Side-chain replacements in a minibinder against a DUF721 domain-containing protein

The target was a DUF721 domain-containing protein, with this sequence: MTVSAGDEPIELADALERVLGSLGAPPADLLSTVFHRWEEVVGADVARHCRPAAVEGDRLVIVASDSMWASEVRWLAEQVLERVNELSSTDRLTSIAVRVRPVAD

The starting design was an 89-residue minibinder of four helices: SSLLFILINALKRIIRERLSPEEAEEAVSLLDKGIEYRERKGEIEKADKLAKEAEKEAEEQEYYSPMNPEERVIFALQMLLAKLRRANQ

The predicted pose of the binder on its target:
């Protein structure tokens, strides 16, 4: 994959991927899996209570609605990482960070 | 102006702030070339529609996980990239 930007037309998606990559953004397949196919990754019940927040380098950041669901996702961390890497055909992600929504009731 | 161009111009500002001048100029050139190619194919309106969908996703995501302005732009562009890949352009 060595296309010179100066000699050939470049698709907008390719330009975005390269530019976002220079800022540290992950591959498009990984992003699509995490943000578009989240329910396939974690299942419907977890997806209702936890959402992906970001992919930072090799770390997946997840926000949970409360501490119970944060604990659940932490217990499932290896399975979540394996599932994301499997669905996106990557091995990019190696860790999870889980945060609880900042607004308390 | 269109949301696509608003997001692209915001990305250009982030690039200039975070990358060296040489890297930033290269990145801006790549973005300009990608836009120009889309314009030649007559597909800017399709890309702008996907940008609007990406921005809506960013707005919904911000409800669950607040983002600063630069994070918001980057997230929206990440979603746009995913949509462009799925649409086959």
């Amino acid at each position: 994959m060595t296309v010179s930007a100066g000699d050939e037309p470049i698709e907008l998606a390719d330009a975005l991927e390269r530019v976002l990559g220079s800022l540290g953004a992950p591959p498009a397949d990984l992003l699509s899996t995490v943000f578009h196919r989240w329910e396939e990754v974690v299942g419907a019940d977890v997806a209702r209570h936890c959402r992906p927040a970001a992919v930072e380098g090799d770390r997946l950041v997840i926000v949970a609605s409360d501490s119970m669901w944060a604990s659940e996702v932490r217990w499932l961390a290896e399975q979540v990482l394996e599932r994301v890497n499997e669905l996106s055909s990557t091995d990019r992600l190696t860790s999870i960070a889980v945060r609880v929504r900042p607004v308390a009731d | 102006s269109s949301l696509l161009f608003i997001l692209i111009n915001a990305l250009k500002r982030i690039i200039r702030e975070r990358l060296s001048p040489e890297e930033a100029e290269e990145a801006v050139s790549l973005l300009d070339k990608g836009i120009e190619y889309r314009e030649r194919k007559g597909e800017i309106e399709k890309a702008d529609k996907l940008a609007k969908e990406a921005e809506k996703e960013a707005e919904e995501q911000e409800y669950y996980s607040p983002m600063n302005p630069e994070e918001r732009v980057i997230f929206a562009l990440q979603m746009l990239l995913a949509k462009l890949r799925r649409a086959n352009q």

The site centred on a target helix with a hydrophobic face of L12, A15, L16, V19, L20 and L23, bordered by charged D14, E17 and R18. Before it ran a target loop carrying P9, I10 and E11, and beyond it lay helical L31, S32, F35 and H36 and a strand around R51 to A54. All structures and changes in binding described here were computed, not measured. Each mutant was built on the best design so far, the baseline, and compared with it.

For L31F/F75Y/L81A/R86Q, predicted binding was far lower. In binder helix 4, L81 had lain against target A13, L16, E17 and A28, whereas alanine reached only L16. Binder Y75 only grazed target F35, and binder Q86 lost the arginine's hydrogen bond to target H36. F31 in helix 2 kept the leucine's partners. The thinning of helix 4 contacts probably mattered, though no single replacement could be blamed.

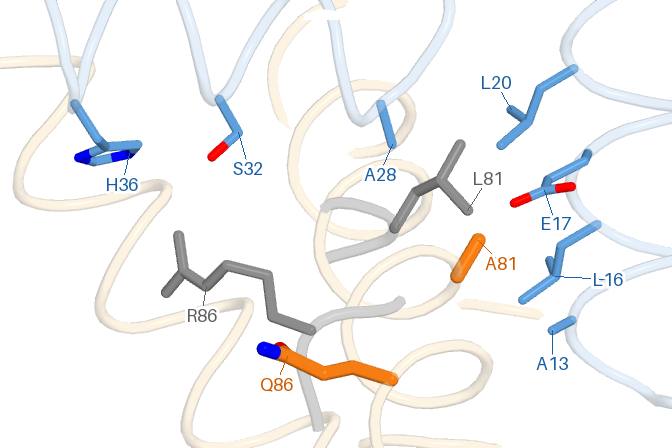
Binder L81A and R86Q near target A13, L16, E17, A28 and H36, with old side chains gray, new ones orange and target residues blue. In every panel, a dashed line is a polar contact in that particular model; some don't hold up in repeat predictions, and the text doesn't count them.

Next came Y37R, which was predicted to do essentially nothing to binding. The tyrosine in binder helix 2 had rested against target P9 and E11. Arginine kept both contacts, adding a hydrogen bond to the P9 backbone and a salt bridge with E11. Such polar bonds may only repay the cost of displacing water, and the replacement was not kept.

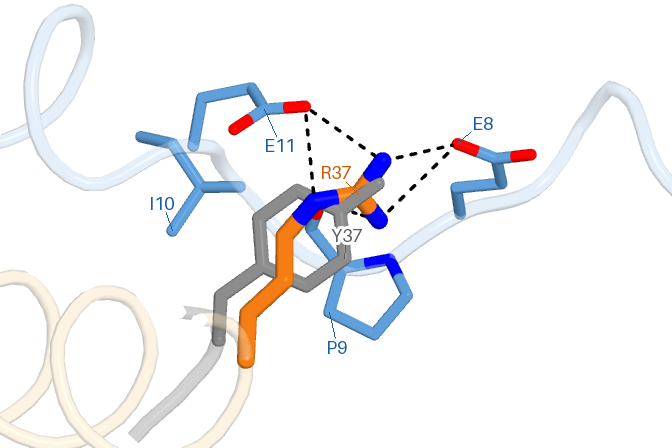
Binder Y37R beside target E8, P9, I10 and E11.

The R40W/K41R mutant was modelled to engage the target about as strongly as the baseline did. In binder helix 2, R40 had only brushed target P9, and tryptophan found no lasting partner. Arginine at binder position 41 preserved the lysine's salt bridge with target E11, as one positive side chain often can for another. The baseline stood.

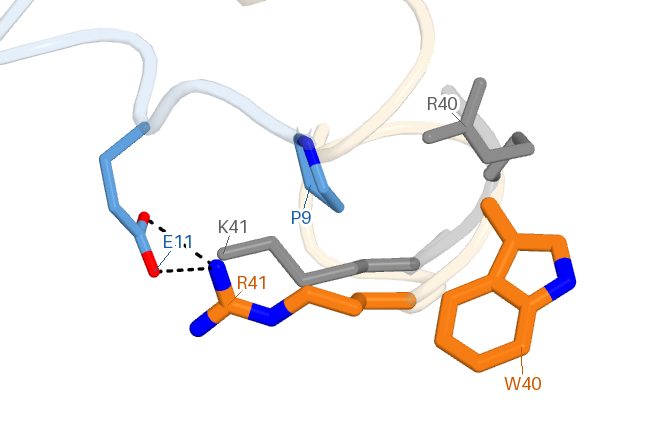
Binder K41R and R40W with target P9 and E11.

Compared with the baseline, L30I/S65F/F75G/L80P produced far looser predicted binding. Binder I30 added target I10, A15 and V19 to the existing R18 contact, but F65 in the binder loop left target A53. In helix 4, G75 lost target F35 and P80 lost target L16. Glycine and proline also tend to destabilize helices, so the damage may have extended to the binder's fold.

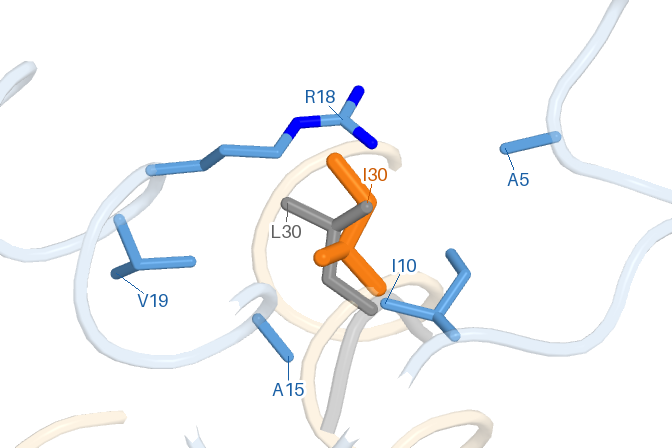
Binder L30I among target I10, A15, R18 and V19.

The computed effect of M79I was unfavorable for binding. Both side chains met target F35 from binder helix 4, so the contacts did not explain the loss. Possibly the flexible methionine fitted against the ring better than an isoleucine, which branches close to the backbone.

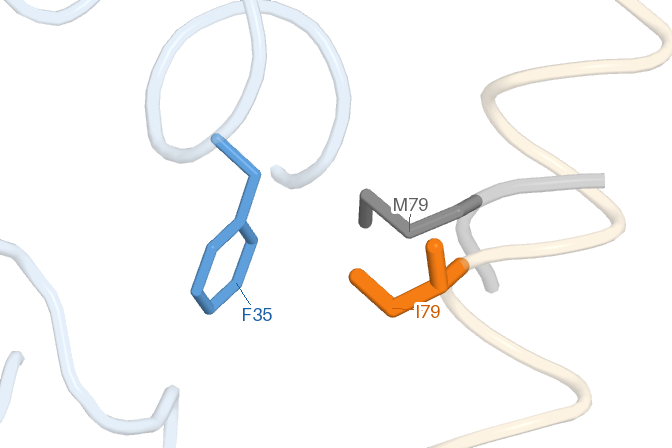
Binder M79I beside target F35.

I read the prediction for L19K/M79P as a loss for binding. Binder loop residue L19 had touched target L23, while lysine moved to target S22 and hydrogen-bonded to its backbone. Binder P79 gave up target F35, and nearby binder A82 lost target S32. Either the missing hydrophobic contacts or a proline distorting helix 4 could have been responsible.

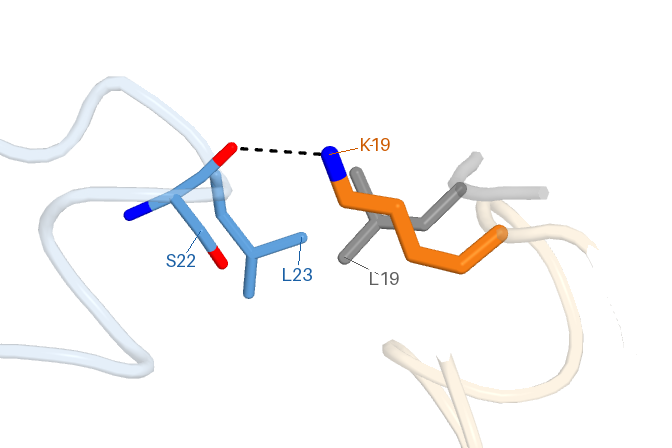
Binder L19K with target S22 and L23.

For Q89N, predicted binding held steady. The glutamine at the binder's C terminus had no persistent contact, and asparagine only skimmed target E11 and A13. A conservative exchange at a chain end presumably had little to alter, and it was set aside.

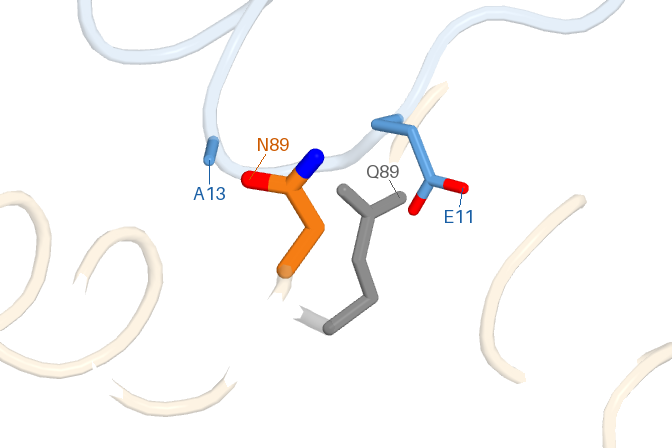
Binder Q89N near target E11 and A13.

With Q61E, the prediction was reduced binding. The glutamine in binder helix 3 had hydrogen-bonded to the backbone of target P52. Glutamate formed a salt bridge with target R51 instead, and binder A82 lost target S32. An amide can donate a hydrogen bond to a backbone carbonyl and a carboxylate cannot, so the new charge pair seems to have been poor compensation.

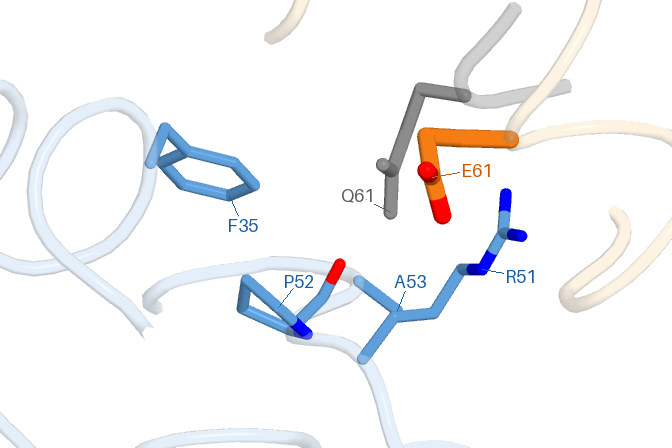
Binder Q61E with target F35, R51, P52 and A53.

The I15A mutant engaged the target less strongly than the baseline in the model. Isoleucine in binder helix 1 had covered target V19, whereas alanine made only a glancing contact with target L23. Contacts shifted elsewhere too: binder E26 gained a salt bridge to target R18, while the bonds from binder K41 and Q61 disappeared. Removing bulk here probably changed how the binder sat on the hydrophobic face.

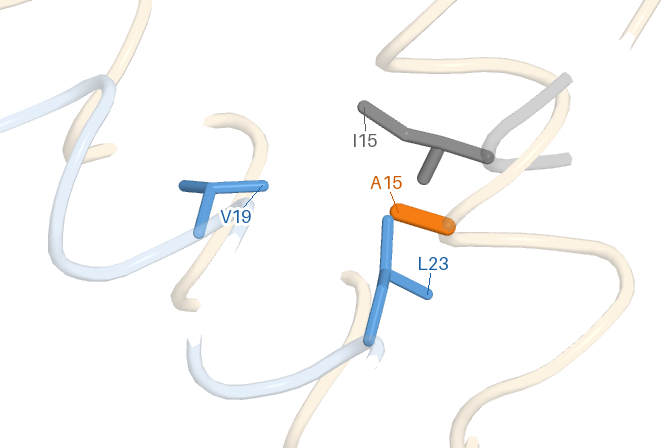
Binder I15A beside target V19 and L23.

Against the baseline, Q78A/R85E produced roughly equivalent predicted binding. In binder helix 4, alanine gave up most of the glutamine's contact with target L31. Binder R85 had formed salt bridges with target D14 and E17, and glutamate put a negative charge near target E17 and D29 instead. The contacts did not explain this tolerance, although one replacement might have offset the other. The starting design remained the baseline.

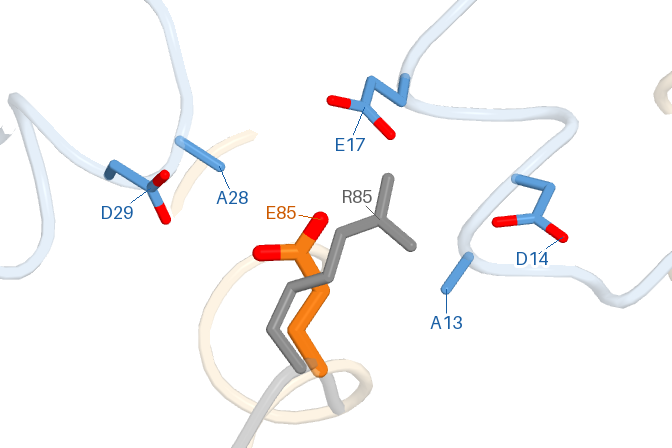
Binder R85E near target A13, D14, E17 and D29.

The computed effect of R38Q/Q78G was favorable for binding. In binder helix 2, Q38 settled against target L12, which arginine had scarcely reached. Glycine in helix 4 kept only faint contact with target L20 and L31. Elsewhere, binder Y64 gained target A53 and a hydrogen bond from its own backbone to target R99. Smaller side chains may have let the binder seat better, but neither replacement was tested alone. Both were carried into the new baseline.

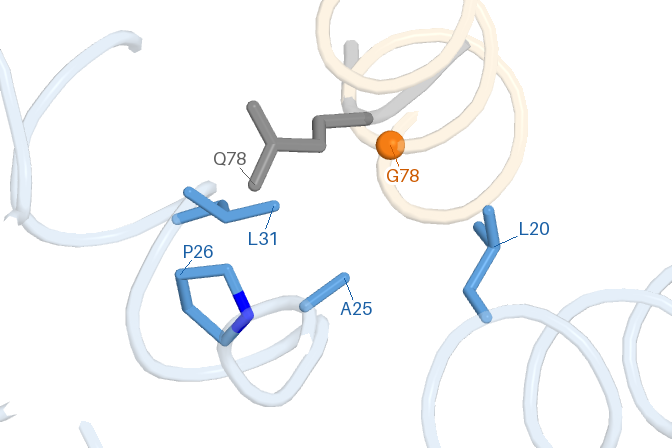
Binder Q78G with target L20, A25, P26 and L31.

As I read the prediction, Y37K/Y63S/F75K/G78L was a non-event for binding. Binder K37 added a salt bridge with target E11, and binder L78 nestled among target L20, A25, P26 and L31. Against that, binder S63 lost target R101, binder K75 traded target F35 for a hydrogen bond to the target V55 backbone, and binder Q61 lost its hydrogen bonds. Gains and losses may have cancelled, and none of these replacements was kept.

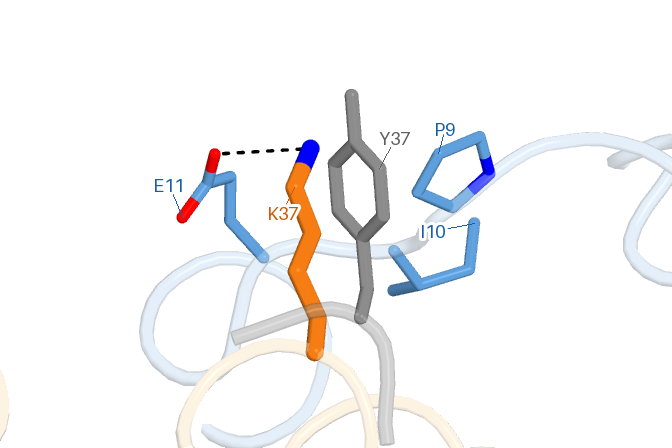
Binder Y37K beside target P9, I10 and E11.

For I14V/K33I/M79R/L81Y, predicted binding fell sharply. The shorter V14 in binder helix 1 nearly lost target L23, while binder I33 still met target I10. In helix 4, R79 left target L31 and F35 for H36, and Y81 kept the leucine's partners while adding target L20 and a hydrogen bond to the target A28 backbone. A charge beside the hydrophobic F35 patch was a plausible cause, though the shortened valine or bulky tyrosine could also have contributed.

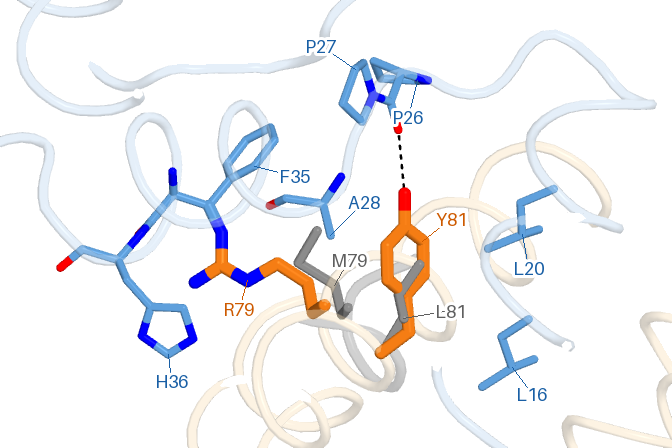
Binder L81Y and M79R with target L16, L20, A28, F35 and H36.

Then came I8M/L30K/K41M/E57F, predicted to leave binding about where it was. M8 in binder helix 1 reached target L12 and L16 more fully than isoleucine had, and F57 in helix 3 exchanged a hydrogen bond to target H36 for contact with target F35. In helix 2, K30 placed a positive charge beside target R18, and M41 lost the salt bridge to target E11. Added hydrophobic contact perhaps balanced poorer electrostatics, and the baseline was unchanged.

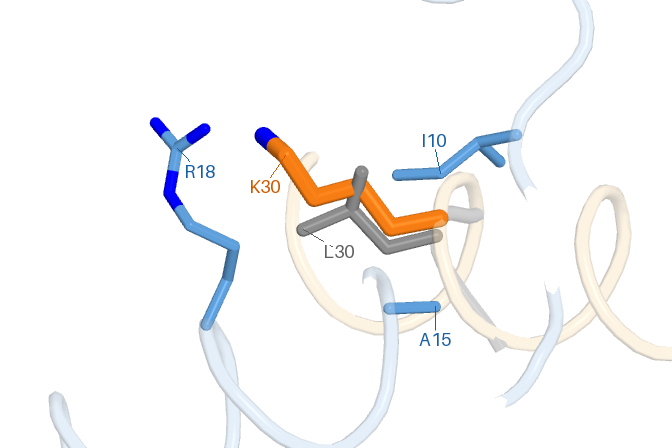
Binder L30K near target I10, A15 and R18.

The S65N mutant was predicted to engage the target more strongly than the baseline did. Serine and asparagine both touched target A53 from the loop after binder helix 3. The difference appeared nearby, where binder Y63 gained target P102, V103 and A104. Asparagine may have favored a loop shape that presented this tyrosine better. S65N joined the baseline.

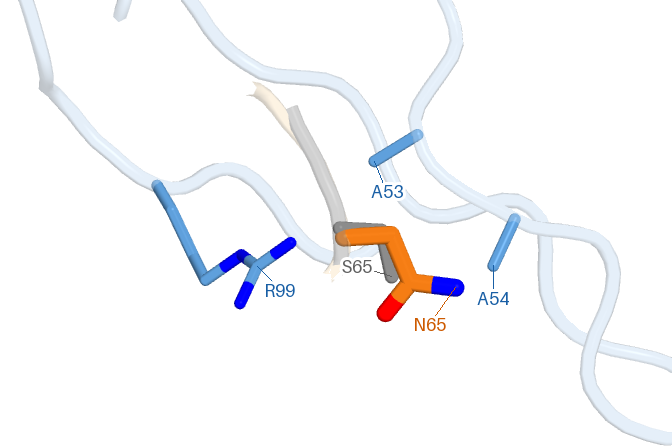
Binder S65N with target A53, A54 and R99.

On this new baseline, Y37R produced about equivalent predicted binding. Arginine kept the tyrosine's contacts with target P9, I10 and E11 and again formed the E11 salt bridge, but binder Y63 no longer lay against target P102, V103 and A104. The extra charge pair brought no evident net benefit, and the mutant was set aside.

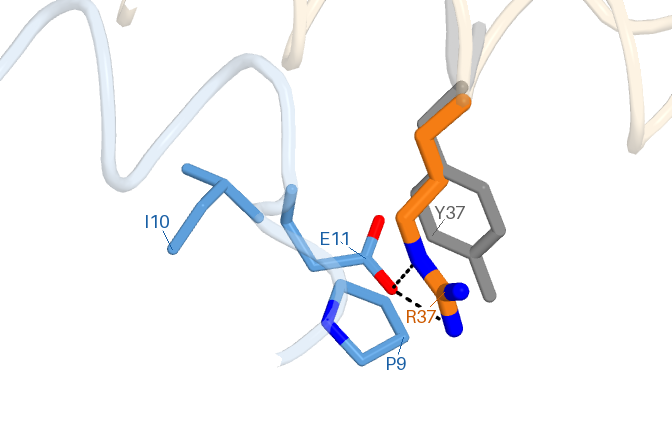
Binder Y37R against target P9, I10 and E11.

The computed effect of A27L/Y37R/N65F/G78Q was strongly unfavorable for binding. L27 in binder helix 2 still met target V19, and binder R37 paired with target E11. Binder F65 added target V63 to its A53 contact, and binder Q78 reached target A25 and L31. Meanwhile, binder Y63 lost hydrogen bonds to target R101 and P102. Larger side chains at positions 27, 65 and 78 may have shifted the binder, but their effects could not be separated.

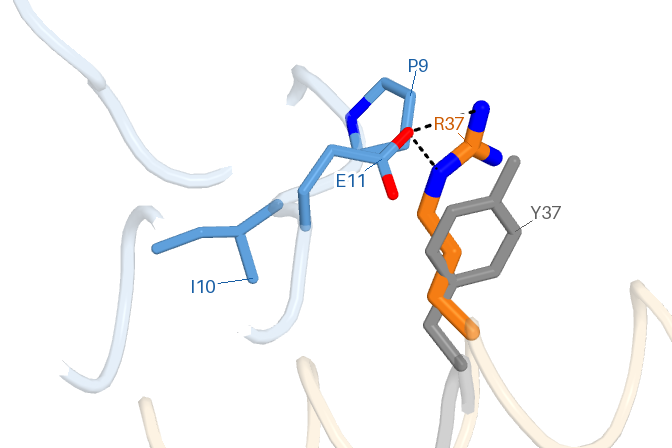
Binder Y37R with target P9, I10 and E11.

I read the prediction for Y37R/L50E/M79I/R86E as a gain for binding. In binder helix 4, R86 had no lasting contact in this baseline, whereas glutamate hydrogen-bonded to target S32 and H36. Binder I79 kept target F35 but lost L31 and H36, binder R37 added its salt bridge to target E11, and position 50 in helix 3 stayed off the interface. On earlier baselines Y37R alone had been neutral and M79I harmful, which made R86E an attractive explanation, but neither it nor L50E was isolated. All four were carried forward.

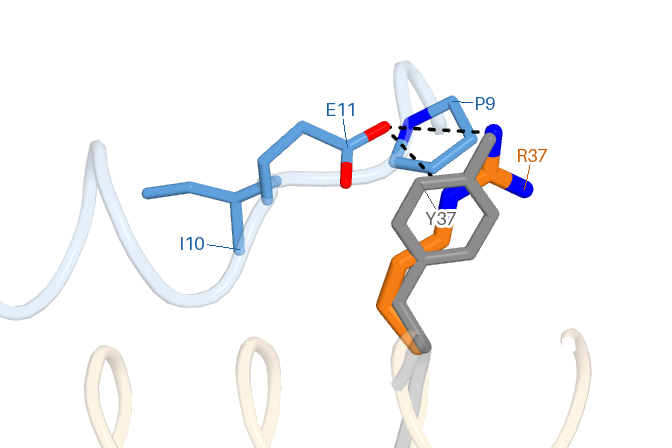
Binder Y37R alongside target P9, I10 and E11.

That mutant was the best design overall, carrying Y37R/R38Q/L50E/S65N/Q78G/M79I/R86E. It was predicted to bind far better than the starting design, and its interface was modelled with confidence.

Its sequence was: SSLLFILINALKRIIRERLSPEEAEEAVSLLDKGIERQERKGEIEKADKEAKEAEKEAEEQEYYNPMNPEERVIFALGILLAKLREANQ

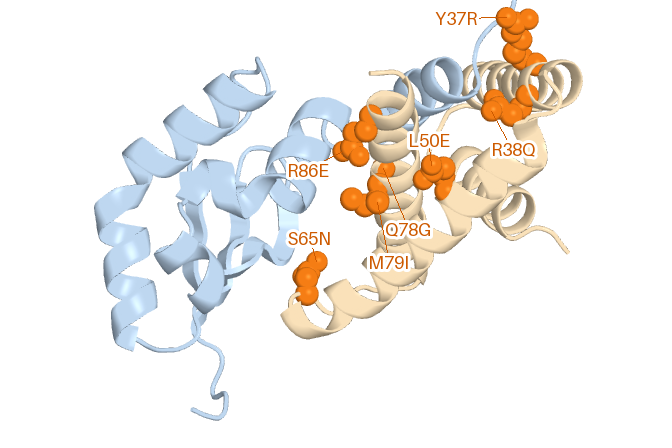
The whole final complex, with the target pale blue, the binder pale orange and side chains that differ from the start as orange spheres.

The predictions favored a binder that covered the target's hydrophobic helix face with aliphatic side chains. Binder L11, I14, I15, L19 and L31 gathered around target V19 and L23, while binder I35, L77, L80, L81 and L84 covered target L12, L16 and L20. Target F35 was met by binder F75 and a hydrophobic residue at 79, where methionine did better than isoleucine in the only direct comparison.

Around that core, the predictions favored glutamine at binder position 61, bonded to the backbone of the target strand, and asparagine at 65, with binder Y63 and Y64 lying against the target nearby. Binder Q38 with G78, and E86 facing target S32 and H36, were supported only in combinations. Positive side chains at binder positions 37, 41 and 85 complemented target E11, D14 and E17, although adding or removing these salt bridges often left predicted binding unchanged. The changes to avoid were shrinking binder I15 to alanine and turning Q61 into glutamate and, on the weaker evidence of combined mutants, putting proline in helix 4, a charge at 79, or a much smaller or larger side chain at 81.